# Shaping a minibinder against a Thiothrix endonuclease domain

The target was an endonuclease domain-containing protein from Thiothrix, possibly a single domain of the full protein. Its site spanned an N-terminal helix, arginine-rich loops, short strands and neighbouring helices. The binder was a 94-residue minibinder with three helices and an acidic loop between the second and third.

Target sequence: MHRDLARNLRKNMTTPEQQLWATLRKRQLDGYRFRRQTPLGRYIADFVCLEARLVIELDGNHHHNQQGYDHERNHWMQQQNFRVLRFWNYEIQRHPETIIQQIRQALHHQS

Starting binder: DEERRRRLRKLLKELARQLFKDSEEYYSKVRQLSPEEYNEVFEEYIEYLMEEDDEEDEDEDEDEDERELRRLRRIVRNLEKFIELLRRILRRRQ

All structures and binding outcomes here were estimated by computation, and none was measured. Swaps always refer to the binder, and each design was built on the current lead, at first the starting sequence.

## Helix 1 and the acidic loop

The first design made the swaps K13W/E24Q. K13 had rested on target L9 and hydrogen-bonded to its backbone, while E24 only grazed target M1 and R42. If both swaps were made, binding would probably be unaffected. W13 kept the L9 contact without the hydrogen bond, and Q24 bonded to the backbone of target R42, so loss and gain may have cancelled.

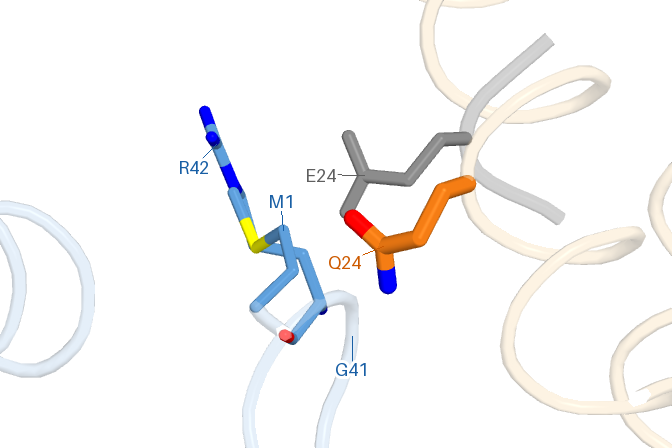
E24Q near target M1, G41 and R42, with the old side chain gray, the new one orange and target residues blue. Only one of the repeated predictions is pictured each time, with dashes for its possible hydrogen bonds; the text follows the consensus of the predictions, so the two can differ.

D57E lengthened a loop residue that had no lasting hold on the target. Engineered into the current lead, it was predicted to preserve binding. E57 merely brushed target W21, apparently too lightly to matter.

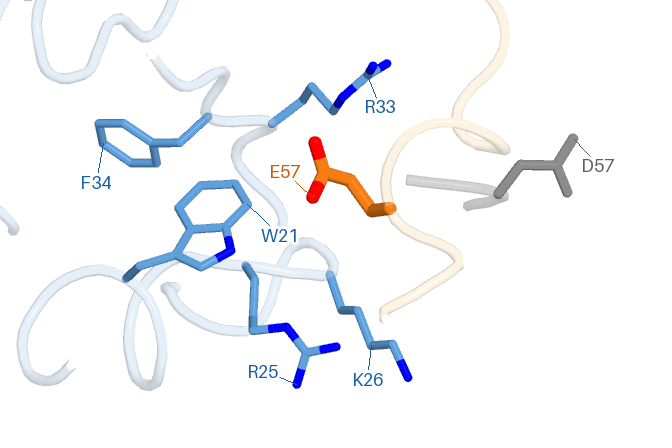
D57E, with the old binder laid onto the new pose, near target W21, R25, K26, R33 and F34.

## Helices 2 and 3

The next design combined F42Y/E43G/R71W/F82I. F42 had nestled among target L40, W76, Q80 and F82, and E43 had formed a salt bridge with target R53. R71 had reached target N8 and Q37, and the binder's own F82 had covered target G41. Introducing these swaps decreased the predicted affinity. Y42 lost target L40 and F82, G43 lost the bridge, and I82 made only glancing contact. These losses probably outweighed W71's new contacts with target L9 and R36, though no swap could be singled out.

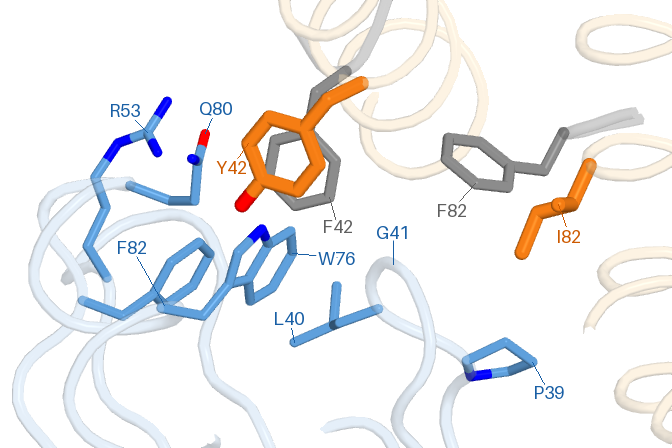
F42Y and F82I with target P39, L40, G41, R53, W76, Q80 and F82.

## Around the target's N-terminal helix

R17E reversed the charge of a residue lying against target L5 and L9. With this swap, binding would probably stay about the same. E17 still met L5, suggesting that the side chain's hydrocarbon stem served here more than its charge.

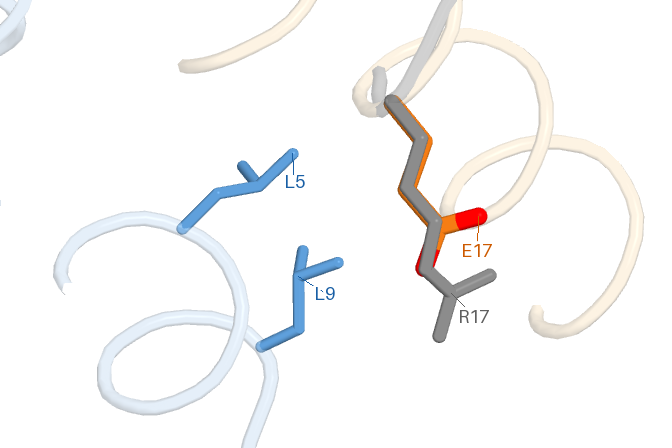
R17E beside target L5 and L9.

D65E altered a helix 3 residue that skimmed target K11. Built into the current lead, it was expected to leave binding intact. E65 found no stable partner, so a marginal contact seemed dispensable.

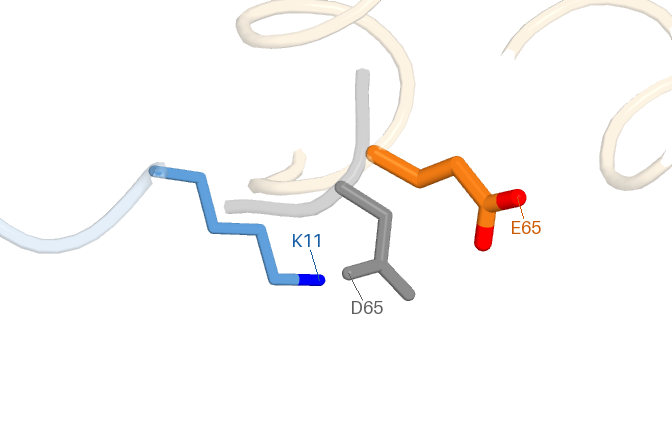
D65E beside target K11.

## Aromatic contacts and the central strand

Y27F/F42A/L72R/R74H touched all three helices. Y27 had leaned on target R42, F42 had filled the patch around target L40 and W76, and L72 and R74 had grazed target L9 and R36, respectively. Introducing the set sharply decreased the predicted affinity, and the binder could no longer be placed reliably. Removing the F42 ring from its largely hydrophobic patch was a plausible cause, but the other swaps may have contributed.

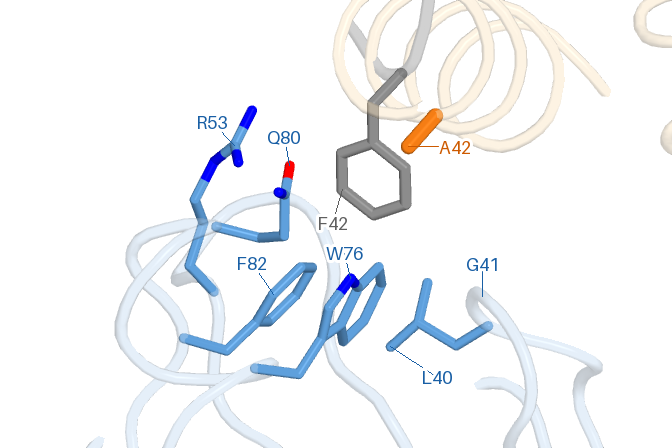
F42A with target L40, G41, R53, W76, Q80 and F82.

In the design E56D/R71M, E56 had been free of persistent contacts, while R71 had lain against target Q37 and bonded to the backbone of target N8. If this pair were swapped, binding would probably improve. D56 met target W21 and bonded to the backbone of target R36, and M71 settled against R36 and Q37. Methionine plausibly offered a flexible, nonpolar surface without bringing positive charge near the target's arginines, although the two effects were not separated. This became the current lead.

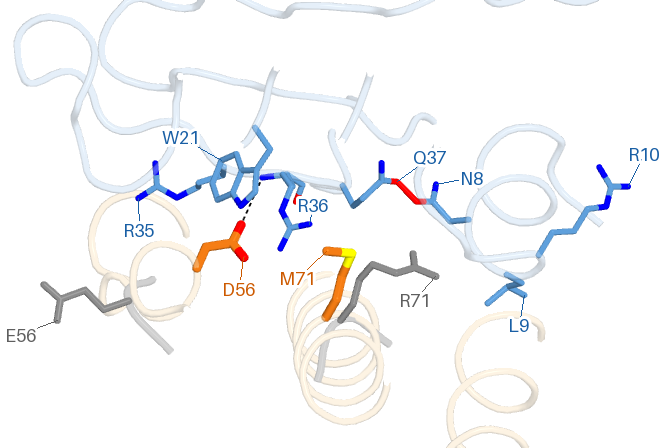
R71M and E56D with target N8, L9, R10, W21, R35, R36 and Q37.

## The flanks of helices 1 and 2

F20L replaced a ring that contacted target H2, L5 and I44. Engineered into the current lead, it was predicted to preserve binding. L20 kept only H2, but binder L19 picked up target L5 and binder Y26 reached target G41 and R42, perhaps compensating.

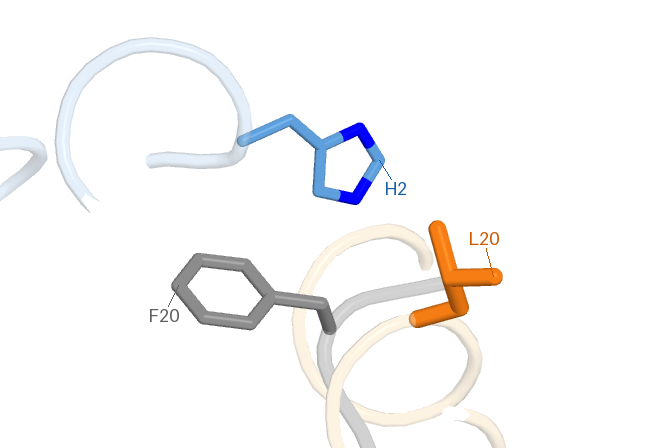
F20L beside target H2, with the old binder laid onto the new pose.

N39L changed a helix 2 residue that only just reached target Q80. Introducing it greatly decreased the predicted affinity and left no trustworthy model of the complex. The faint original contact did not explain so large an effect.

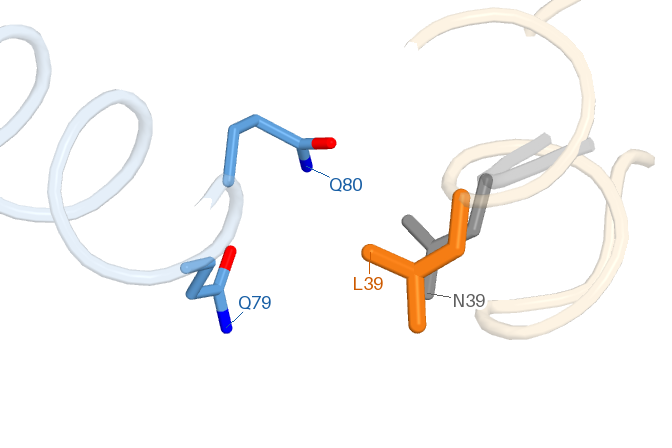
N39L near target Q79 and Q80, with the variant laid onto the earlier design's pose.

Next came E24H/R31S/E43L/I46T. E24 had hydrogen-bonded to target H2, R31 had no regular partner, E43 had paired with target R53, and I46 had pressed against target F82. If these swaps were made, binding would probably be compromised. H24 contacted target H2 and R42, but S31 and L43 engaged nothing and T46 only brushed target L50. Losing the salt bridge and a hydrophobic contact on helix 2 was a likely explanation.

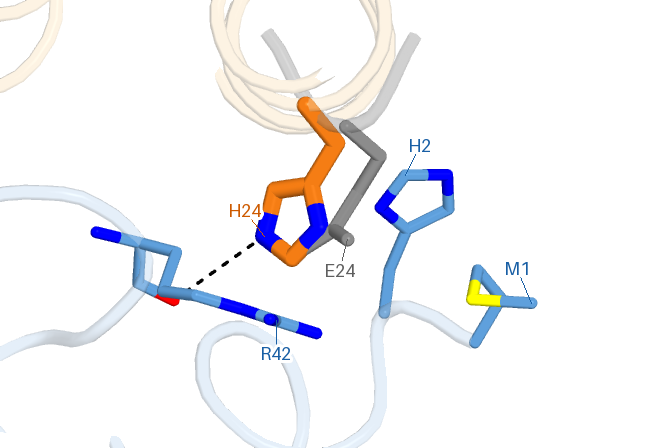
E24H with target M1, H2 and R42.

L49D put an acid where leucine had lain against target L50, with its backbone hydrogen-bonded to target R35. Placed in the current lead, it was predicted to loosen binding severely. D49 kept the backbone bond and even added a salt bridge with R35, but binder F42 lost target L40 and binder M50 lost target L50. Stripping water from a carboxylate in this nonpolar setting probably cost more than the bridge repaid.

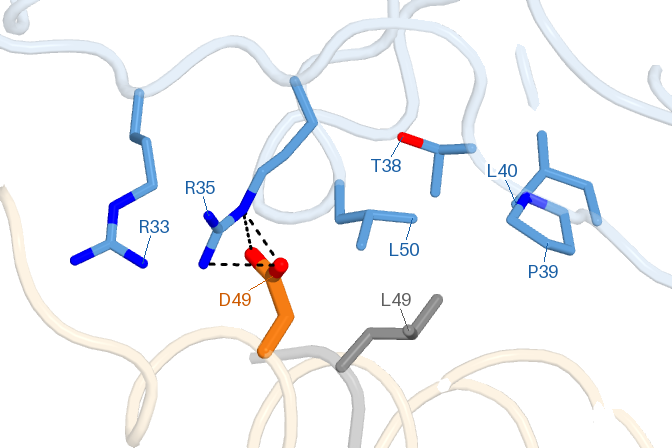
L49D with target R33, R35, T38, P39, L40 and L50.

## Along the target's strands

F20W/Y45F changed two aromatics. F20 had met target H2, L5 and I44, while Y45 had touched target P39 and L40 and hydrogen-bonded to the P39 backbone. Introducing both decreased the predicted affinity. W20 traded I44 for target R42, and F45 retained only its nonpolar contact with P39. The missing hydroxyl, which had satisfied a backbone group, was a reasonable suspect, though tryptophan's bulk could also have mattered.

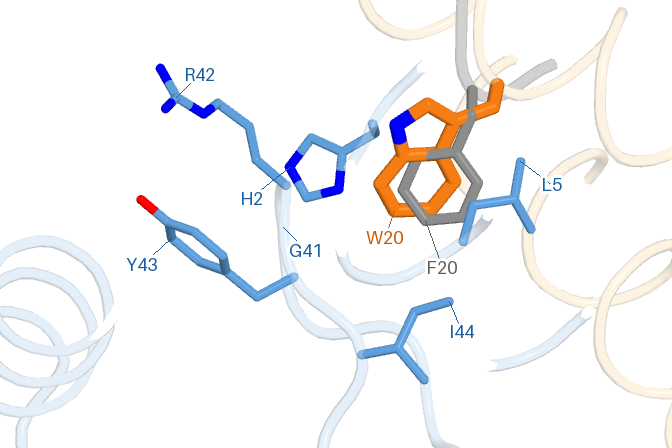
F20W with target H2, L5, G41, R42, Y43 and I44.

In M50L/L72Y, the methionine had rested against target L50 and E51, and L72 had skimmed target L9. With these swaps, binding would probably be little changed. The new leucine kept both partners, as might be expected of a similar hydrophobic side chain. Y72 contacted target N8 and L9 and bonded to the N8 backbone, but binder E24 lost target H2, possibly offsetting the gain.

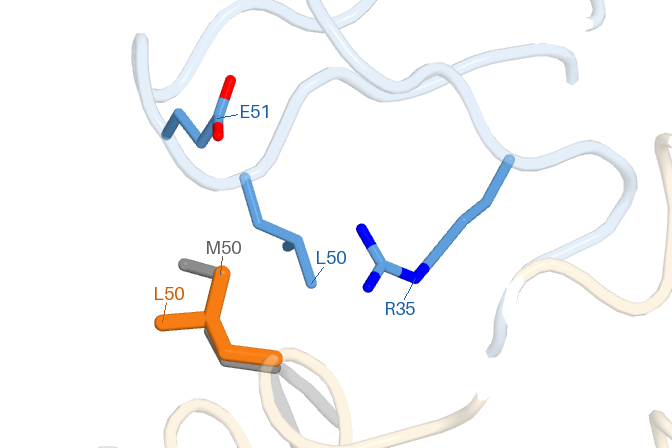
M50L with target R35, L50 and E51.

F20V/I75W shrank the residue facing target H2, L5 and I44 and enlarged one that grazed target Q37 and P39. Engineered into the current lead, the pair was predicted to loosen binding. V20 exchanged I44 for target M1, while W75 spread over target L5, N8 and P39 and bonded to the Q37 backbone. Binder R67 came close to the like-charged target R36, and E24 lost target H2. The bulky ring may have disturbed the fit despite its added contacts.

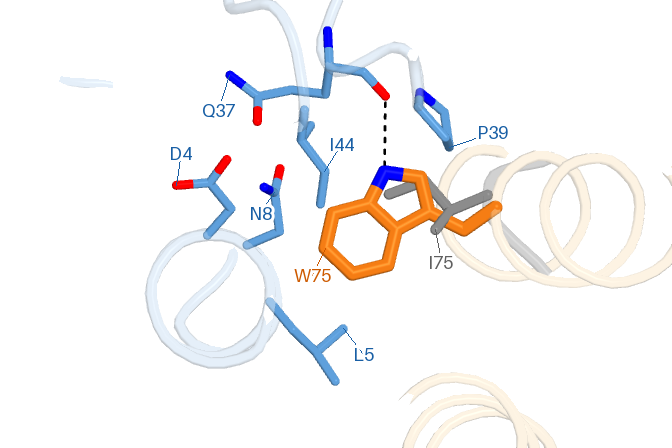
I75W with target D4, L5, N8, Q37, P39 and I44.

## Around target G41

S23N altered a helix 1 serine with no consistent target contact. Introducing it increased the predicted affinity. N23 hydrogen-bonded to the backbone of target G41, and elsewhere binder E60 formed a salt bridge with target K26. The longer amide probably reached a backbone group that serine could not. This design became the current lead.

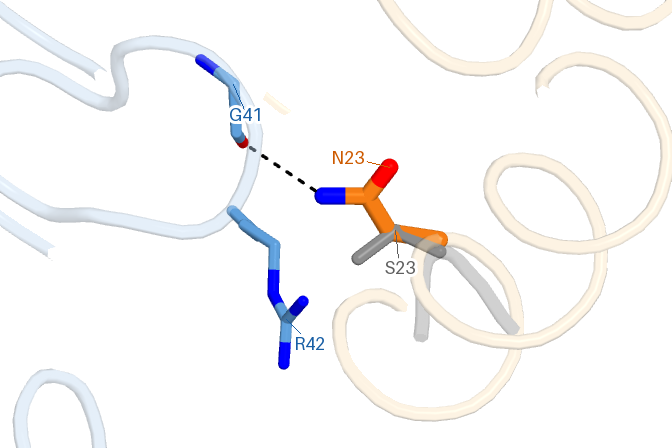
S23N beside target G41 and R42.

The design E55K/F82L changed a loop acid that brushed target R33 and the binder ring covering target G41. If both swaps were made, binding would probably suffer. K55 held no steady partner and L82 scarcely reached G41. A lysine may have been unwelcome near the target's arginines, and leucine may have covered the glycine less well than a flat ring.

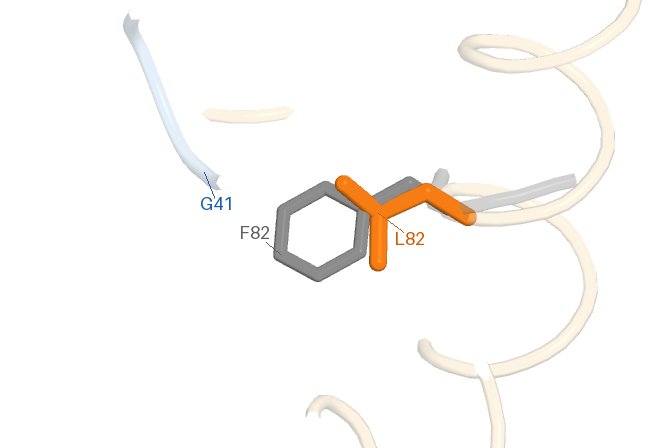
F82L beside target G41.

## The acidic loop and helix 3

D57E/E68H/N78R/L79Y followed. D57 had no stable contact in the current lead, E68 grazed target K11 and N12, and N78 and L79 both lay against target P39. Together, the swaps were predicted to tighten binding, and they were kept. The binder shifted, and E57 met target W21 and R35 while hydrogen-bonding with the R36 backbone. H68 rested on K11, and R78 and Y79 stayed on P39. R78 also bonded to the R36 backbone, despite approaching the positive target R35. Since D57E alone had been neutral in the starting binder, its new contacts probably depended on other swaps or the shifted pose.

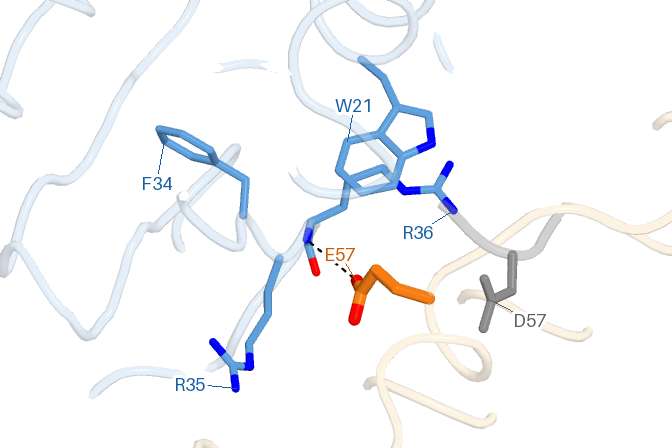
D57E with target W21, F34, R35 and R36, with the old binder laid onto the new pose.

## What the target asked of a binder

That design was the best overall. It carried S23N/E56D/D57E/E68H/M71 in place of R71, together with N78R/L79Y, and was predicted to bind far better than the start, with a confidently modelled interface.

Final binder: DEERRRRLRKLLKELARQLFKDNEEYYSKVRQLSPEEYNEVFEEYIEYLMEEDDEDEEDEDEDEDERHLRMLRRIVRRYEKFIELLRRILRRRQ

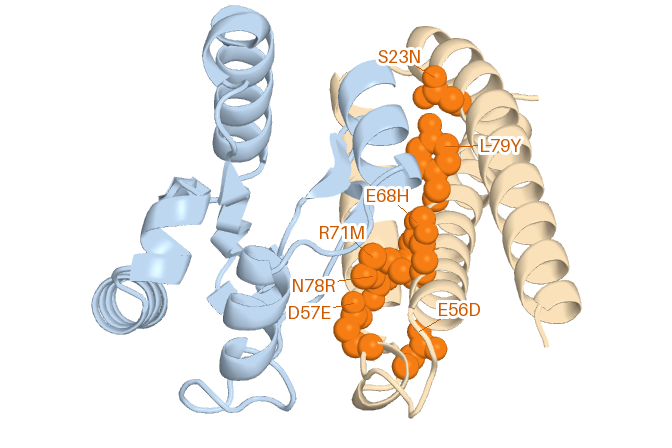
The final complex, with the target pale blue, the binder pale orange and side chains that differ from the start as orange spheres.

The predictions favored keeping helix 2 as the anchor: phenylalanine at 42 against target L40, W76, Q80 and F82, glutamate at 43 for target R53, tyrosine at 45 for the target P39 backbone, and nonpolar side chains at 49 and 50 against target L50. Of these, only position 49 was tested alone.

On helix 1 they favored asparagine at 23, which in the final pose bonded to target H2, with Y26 and Y27 against target R42. They also favored an acidic loop, with E52, D54, E58 and D59 pairing with target arginines and E57 reaching target W21 and R36. On helix 3, the favored combination set M71 against target M13, R36 and Q37, and R78 and Y79 against target P39.

The clearest swaps to avoid were L49D and N39L. Designs that shrank F42 or binder F82, removed the E43 charge or the Y45 hydroxyl, or added bulk at 75 also had weaker predicted binding, though each carried other swaps that could share the blame.